# Nanobody mutants against a Bacteroidota HTH araC/xylS-type domain-containing protein

Target, an HTH araC/xylS-type domain-containing protein from Bacteroidota: MLSIYNIIGQELNSRIDEFSHEVVIAQIELLLSYAKRFYKRQFLTRQVVSNNLLQQIEELLNTYFEEDKLASMGMPSVHFLAEQLNFSPNYLSDMLRTLTGLSAQQHIHKKLIDKSKELLSTTSMTVSEVAYQLGFEHPQSFSRLFKTKTSLTPVAFRQAFN

Starting nanobody, numbered sequentially: QVQLQESGGGLVQAGGSLRLSCAASGHTPSLNAMGWFRQAPGKEREFVGAINLELGMISYADSVKDRFTISRDNAKNTVYLEMNNLKPEDTAVYYCAASRTDSGGYYRPSVYDYWGQGTQVTVSS

The two are predicted to dock like this:
Amino acid sequence: MLSIYNIIGQELNSRIDEFSHEVVIAQIELLLSYAKRFYKRQFLTRQVVSNNLLQQIEELLNTYFEEDKLASMGMPSVHFLAEQLNFSPNYLSDMLRTLTGLSAQQHIHKKLIDKSKELLSTTSMTVSEVAYQLGFEHPQSFSRLFKTKTSLTPVAFRQAFN
Amino acid sequence: QVQLQESGGGLVQAGGSLRLSCAASGHTPSLNAMGWFRQAPGKEREFVGAINLELGMISYADSVKDRFTISRDNAKNTVYLEMNNLKPEDTAVYYCAASRTDSGGYYRPSVYDYWGQGTQVTVSS
């Protein structure tokens, strides 16, 4: 950058000849090419980071639910995800809504429902046992949430799966 | 503005039980969670357990999870902490806390907007 600026300055201060404009134009084109490459590098780097975001969030949520942290720490928070990824909660939510159409909170709730479906379909646990294992105060709270999110009661879901 | 008042603390022998109450009073807004914390002399405030009032989900610190039970009475805006099989290391001032935010992470003191004055629990050996 600085060397190109100095060369342009030298040509502008030189005696006029028919080639001075070509040198100045060439140096300006070189400067614009460097600016274009810098901008393109920043865009590609941002795109790679954005594509990795969904994978990182999925891995964090999988680990959280595999380690049975619901009983000791409760539902994972948007703040937890943002902290782990070094984002603000607002930035994380905006990125996820842009990439998937869902807020960070919606992703977290979807994961809880996916875990609920897994327990209902792969074990013989009663609905009450599933609710208590997931940390629900009452089985009715679990059943209401499940029906709201899936349009099926836990019993109906299990029956349809079998 | 929400005010929290703990009650039910006291002196109990090891192996005994106590029930703490936390009554929330005052104006809106709606609360999303209530939690219990404790602080022993010379130690930092420690998470005990919390209830997510919106989802109806409860969590407990590992040190208390098979001995303590959280419950609520929505009609009275009251959350309870039933402490069973108490040990001398449970001796602390117990604080109730409440959050207006649906943020999760209720094991962290920083997510709570309102705090009670605390109630002393002393477990003698």

All structures and outcomes below were predicted computationally and remain unverified by experiment.

## 1. M57I, I58T, R108N

In the nanobody's CDR2, M57 lay against target M75, L112, G135 and F136, while I58 made a backbone hydrogen bond with target G135 and contacted E137. In CDR3, R108 formed a salt bridge with target E83. The mutant was predicted to bind far worse than the starting sequence, which remained the parent. It could not be placed reliably on the target. Branched isoleucine may have fitted the hydrophobic patch less well than flexible methionine, but the mutations also made position 58 polar and removed a charge.

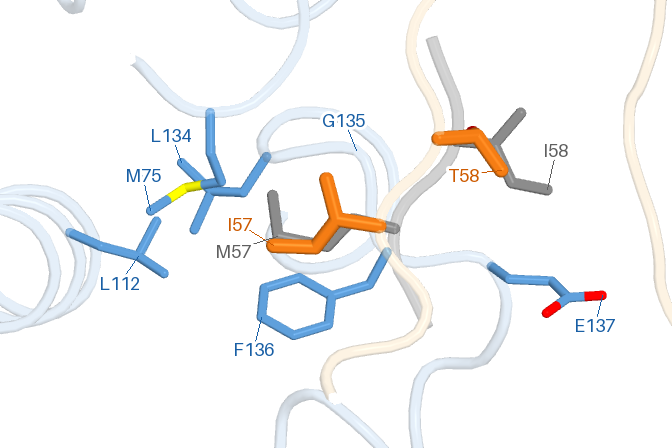
M57I and I58T near target M75, L112 and G135–E137, with old side chains gray, new ones orange and target residues blue. Throughout, dashed lines are the polar contacts of just the one model drawn; the text goes by what most predictions agree on, which may be fewer bonds.

## 2. S59K, G105K, Y107N

S59 in CDR2 grazed target L70–G74. In CDR3, G105 brushed target M75 and S77, and Y107 rested on target M73. The modelled interface was essentially unchanged in quality, and the parent sequence was kept. The nanobody nevertheless adopted a different pose. K59 formed a salt bridge with target E137, and K105 hydrogen-bonded to the backbone of target A71 and lay against S72, G74 and G135. These gains may have offset the loss of steady contact at N107.

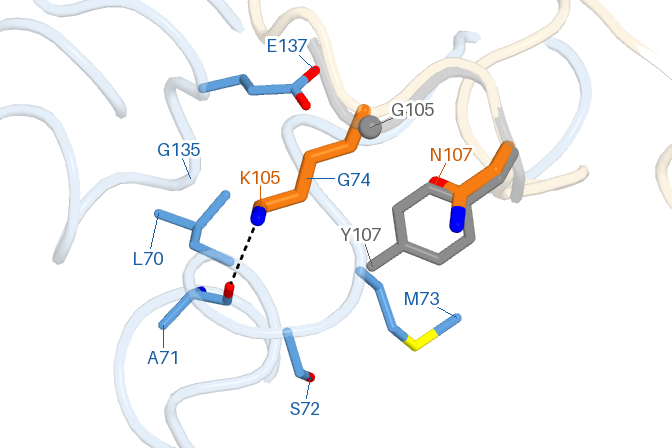
G105K and Y107N near target L70–G74, G135 and E137, with the parent overlaid on the mutant's pose.

## 3. I58L, S103M, R108K

I58 engaged target G135 and E137, S103 in CDR3 only skimmed target S77 and V78, and R108 paired with target E83. Together the mutations were predicted to be advantageous, and this mutant became the parent sequence. L58 preserved the contacts of isoleucine, whereas K108 had no stable partner. M103 formed a backbone hydrogen bond with target V78 and packed against V78 and H79. This closer CDR3 contact was a plausible source of the gain, although S103M was not tested alone.

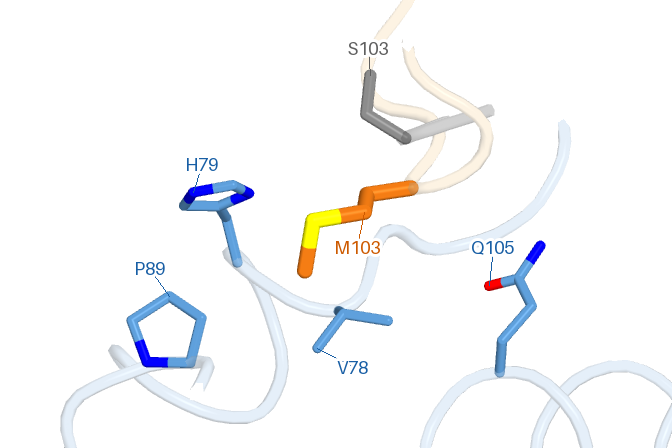
S103M near target V78, H79, P89 and Q105.

## 4. M57Y, S59M, G105Q

In the new parent, M57 contacted target L70 as well as M75, L112, G135 and F136. S59 and G105 sat lightly against target L70–G74 and M75/S77, respectively. The mutant scored far below the parent sequence, and no dependable pose emerged. Tyrosine's rigid ring and hydroxyl may have suited the hydrophobic patch poorly, though the two other enlarged side chains could have contributed.

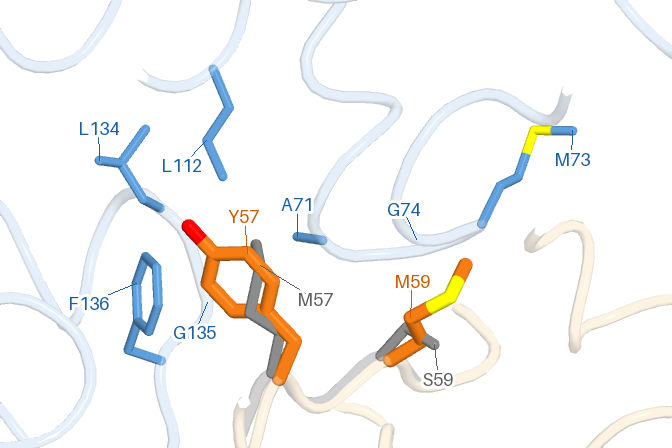
M57Y and S59M overlaid on the parent pose, near target M73, G74, L112 and F136.

## 5. M57L, S59Y, M103F

M57 occupied the target's hydrophobic patch, S59 bordered target L70–G74, and M103 lay on target V78 and H79. The modelled interface deteriorated sharply, leaving the binding mode uncertain and the parent sequence in place. Leucine retained the hydrophobicity of methionine but not its reach, so shape may have mattered at position 57. The two added rings were an alternative explanation.

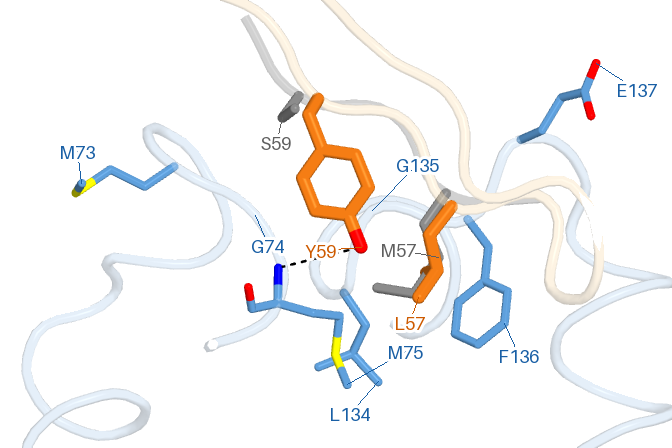
M57L and S59Y near target M73–M75 and L134–E137.

## 6. L58T, M103S, G105P

L58 and M103 made backbone hydrogen bonds with target G135 and V78, and G105 lay near target M75 and S77. This combination was predicted to be highly damaging, and it produced no credible complex. Threonine offered less nonpolar surface than leucine, while proline would have restricted the CDR3 backbone. Serine at 103 was a less likely sole cause, since the starting nanobody had docked with it.

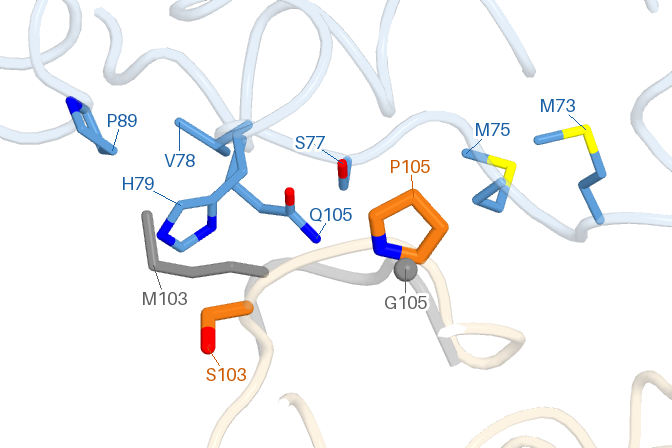
M103S and G105P overlaid on the parent pose, near target M75, S77, V78 and H79.

## 7. L55S, L58H, S59D

L55 in CDR2 packed against target M75, H109 and L145. L58 contacted target G135 and E137, and S59 grazed target L70–G74. Predicted binding was much worse than for the parent sequence, and the pose was unresolved. Replacing both leucines with polar residues probably weakened CDR2 packing, and aspartate added negative charge near an acidic target residue, E137.

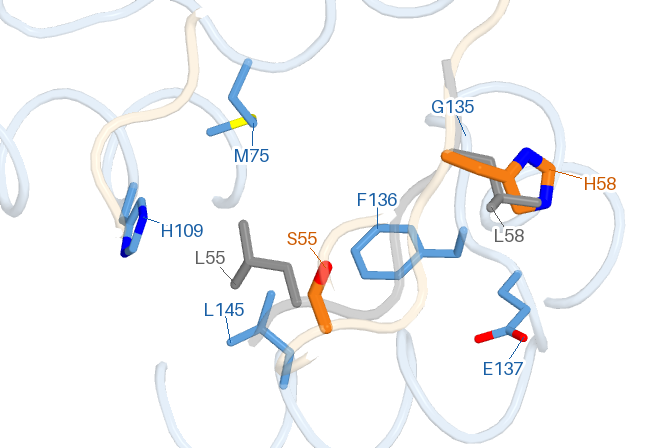
L55S and L58H overlaid on the parent pose, near target M75, H109, E137 and L145.

## 8. G56L, S59D, Y107E

G56 in CDR2 formed a backbone hydrogen bond with target E137, S59 lay beside target L70–G74, and Y107 covered target M73. The mutant fell far below the parent sequence, with no trustworthy placement. Glycine permits close backbone approach and conformations that leucine may have prevented. Glutamate was also a poor chemical match for a methionine surface.

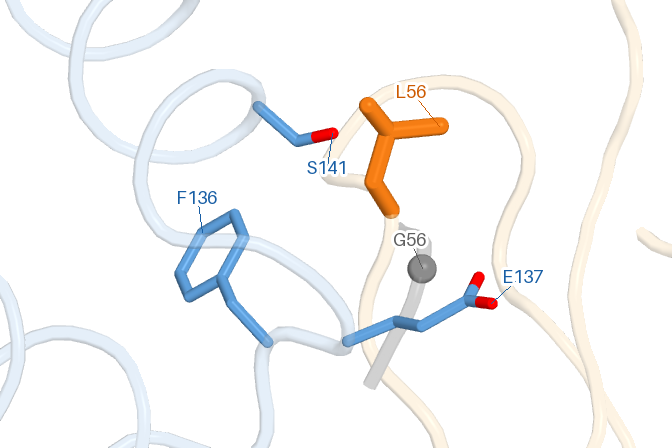
G56L near target F136, E137 and S141.

## 9. G56V, S59V, G105N

G56 was hydrogen-bonded to the backbone of target E137, whereas S59 and G105 made only marginal contact with target L70–G74 and M75/S77. The modelled interface deteriorated severely and had no well-defined geometry. As in mutant 8, a side chain at 56 may have disturbed the backbone pairing, but both mutants also changed position 59.

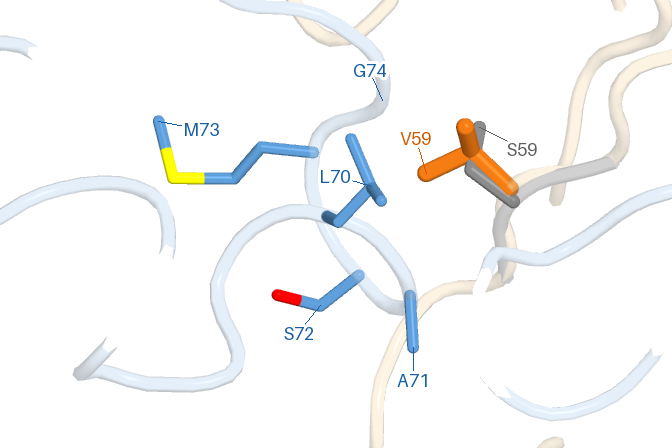
S59V overlaid on the parent pose, near target L70–G74.

## 10. L55F, M57I, M103S

L55 and M57 shared target M75, with L55 also reaching target H109 and L145, and M57 reaching L70, L112, G135 and F136. M103 rested on target V78 and H79. The mutant was predicted to bind far worse, so the parent sequence stood. No convincing pose was found even though both CDR2 positions stayed hydrophobic, suggesting that this surface selected for shape too.

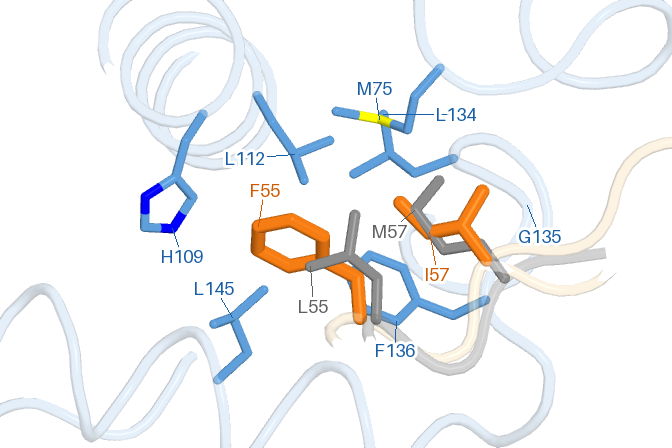
L55F and M57I near target M75, H109, L112, F136 and L145.

## 11. G56Y, M57F, Y107F

G56 paired with the backbone of target E137, M57 filled the patch around target L112 and F136, and Y107 contacted target M73. These mutations were predicted to be strongly damaging, and docking was inconclusive. Y107F removed only a hydroxyl, so the adjacent aromatic rings introduced into a closely fitted CDR2 seemed the likelier cause.

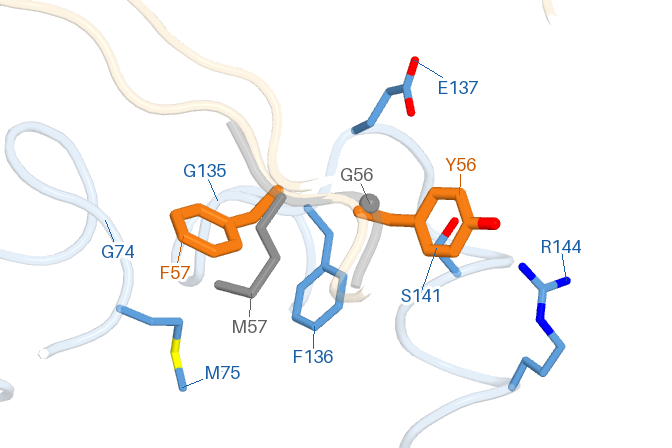
G56Y and M57F overlaid on the parent pose, near target M75, F136, E137 and S141.

## 12. L55Y, G56W, G105T

L55 touched target M75, H109 and L145, G56 bonded to target E137, and G105 brushed target M75 and S77. The mutant scored well below the parent sequence, a large drop, and its orientation on the target was undetermined. Tyrosine and tryptophan added considerable bulk, which may have held CDR2 too far from the target loop for backbone pairing.

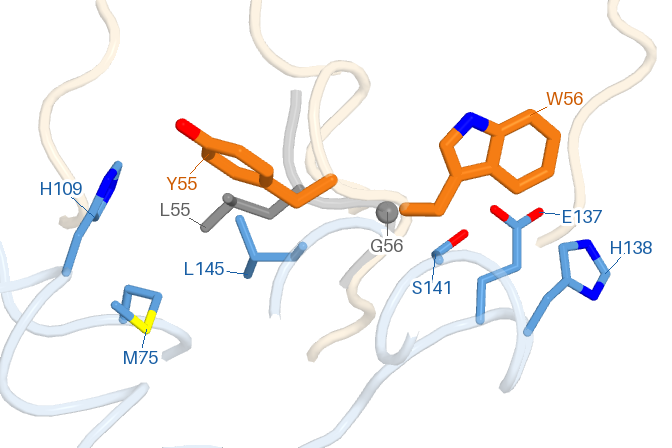
L55Y and G56W overlaid on the parent pose, near target M75, H109, E137 and L145.

## 13. G56D, M57I, Y107F

G56 and M57 together engaged the target's G135–E137 loop, and Y107 lay on target M73. Much worse binding was predicted, without a reliable structure for the complex. Aspartate both removed glycine's flexibility and placed a negative charge beside target E137. Its effect could not be separated from that of M57I, also present in mutants 1 and 10.

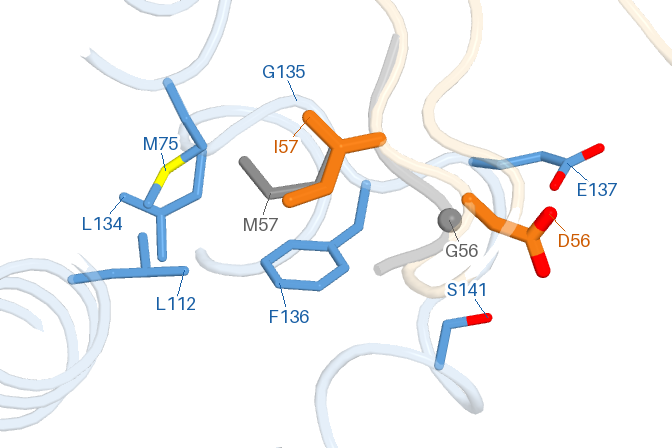
G56D and M57I overlaid on the parent pose, near target M75, L112 and G135–E137.

## 14. G56I, L58H, G105N

G56 and L58 made the backbone hydrogen bonds to target E137 and G135, while G105 skimmed target M75 and S77. The modelled interface deteriorated greatly, and the nanobody found no clear position. Both ends of the short backbone pairing had been altered, and branching at 56 or a polar ring at 58 could have distorted it.

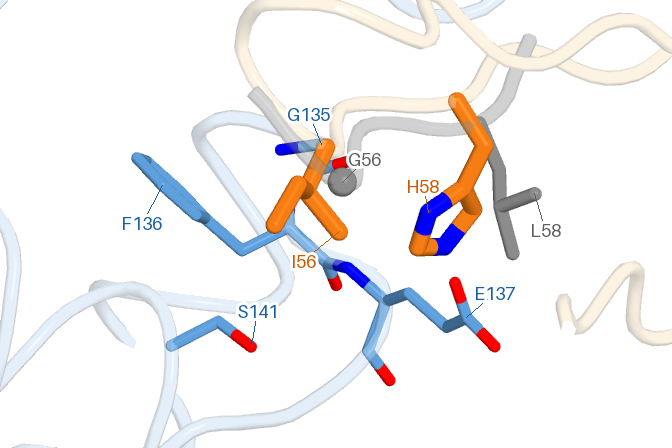
G56I and L58H near target G135–E137 and S141.

## 15. L55V, L58P, D102N

L55 contacted target M75, H109 and L145, and L58 paired with target G135. D102 in CDR3 made a hydrogen bond to target Q105 involving the backbone. The set was predicted to be very damaging and yielded no dependable pose. Proline lacks an amide hydrogen and probably disrupted the pairing with target G135, while valine may have been too short to replace L55.

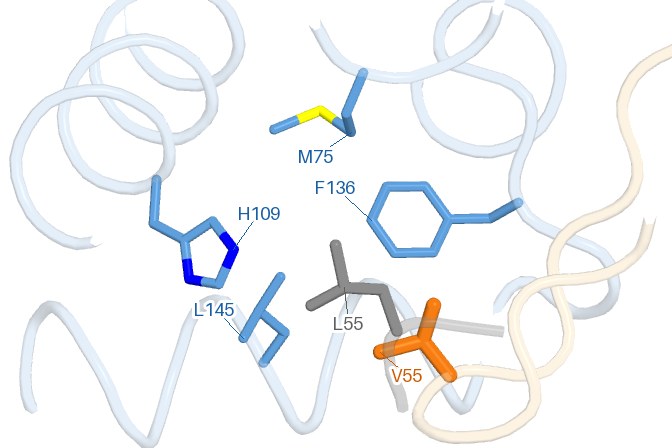
L55V overlaid on the parent pose, near target M75, H109, F136 and L145.

## 16. I51V, G56I, G105D

I51 in CDR2 made only glancing contact with target E137, whose backbone was bonded to G56. G105 lay near target M75 and S77. The mutant scored far below the parent sequence, which was again retained, and its pose was uncertain. I51V was conservative and peripheral, so loss of one or both glycines was the more plausible explanation.

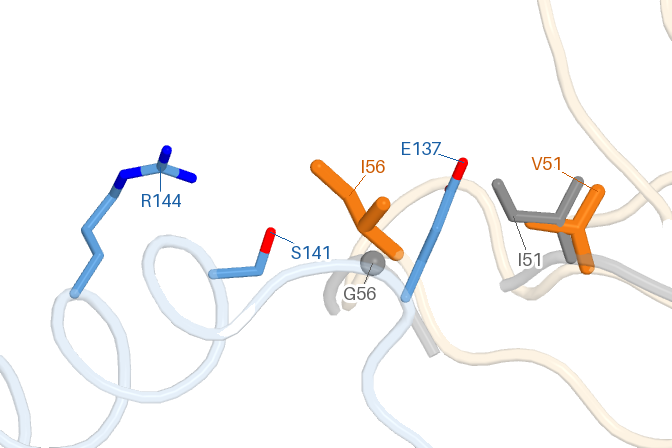
I51V and G56I near target E137, S141 and R144.

## 17. I51S, D102E, M103K

I51 grazed target E137, D102 was hydrogen-bonded to target Q105, and M103 engaged target V78 and H79. The modelled interface improved over that of the parent sequence, and all three mutations were carried forward. S51 had no persistent contact, and K103 only brushed target P76, S77 and Q105. However, E102 hydrogen-bonded to target H79, and the unchanged G105 gained a backbone hydrogen bond with target M75. The longer glutamate may have helped CDR3 settle differently, but no mutation could be credited individually.

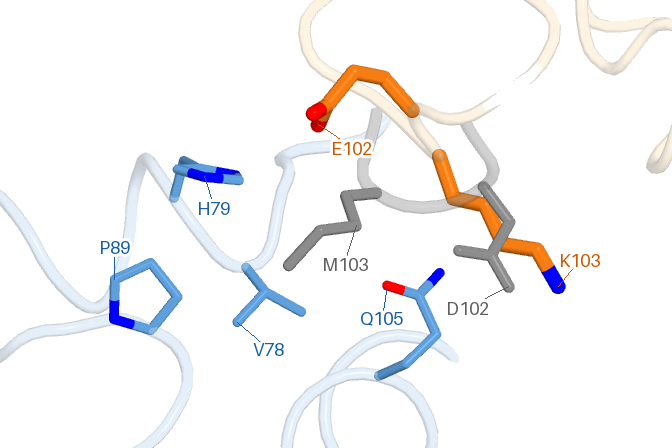
D102E and M103K near target V78, H79, P89 and Q105.

## Final design and target preferences

Mutant 17 was the best design overall and was predicted to bind far better than the starting nanobody, with a confidently modelled interface. It carried I51S, I58L, D102E, S103K and R108K.

Final sequence: QVQLQESGGGLVQAGGSLRLSCAASGHTPSLNAMGWFRQAPGKEREFVGASNLELGMLSYADSVKDRFTISRDNAKNTVYLEMNNLKPEDTAVYYCAASRTEKGGYYKPSVYDYWGQGTQVTVSS

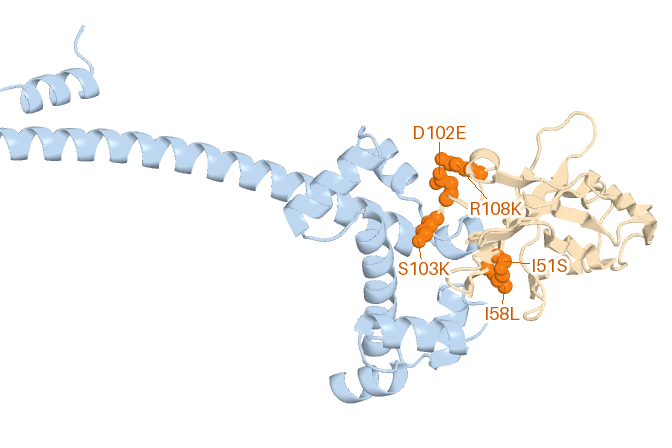
The final complex, with the target pale blue, the nanobody pale orange and side chains differing from the start as orange spheres.

The predictions favored a closely fitted CDR2. Leucine at 55 covered target M75 and L145, and methionine at 57 spanned target L70, M75, L112, G135 and F136. Glycine at 56 and leucine (or isoleucine) at 58 paired with the backbone of target E137 and G135, while framework Y60 bonded to the backbone of target A71.

In CDR3, the favored arrangement had glutamate at 102 for target H79, glycine at 105 beside the backbone of target M75, and tyrosine at 107 on target M73. A basic residue at 108 suited target E83, with which K108 formed a salt bridge in the final model. Positions 51 and 103 appeared more permissive.

The predictions argued against any side chain at 56, branched or aromatic replacements for M57, resizing L55, and polar residues or proline at 58. Because mutations were always tested in threes, these preferences remained inferences, but every large predicted loss involved a change within nanobody residues 55–58.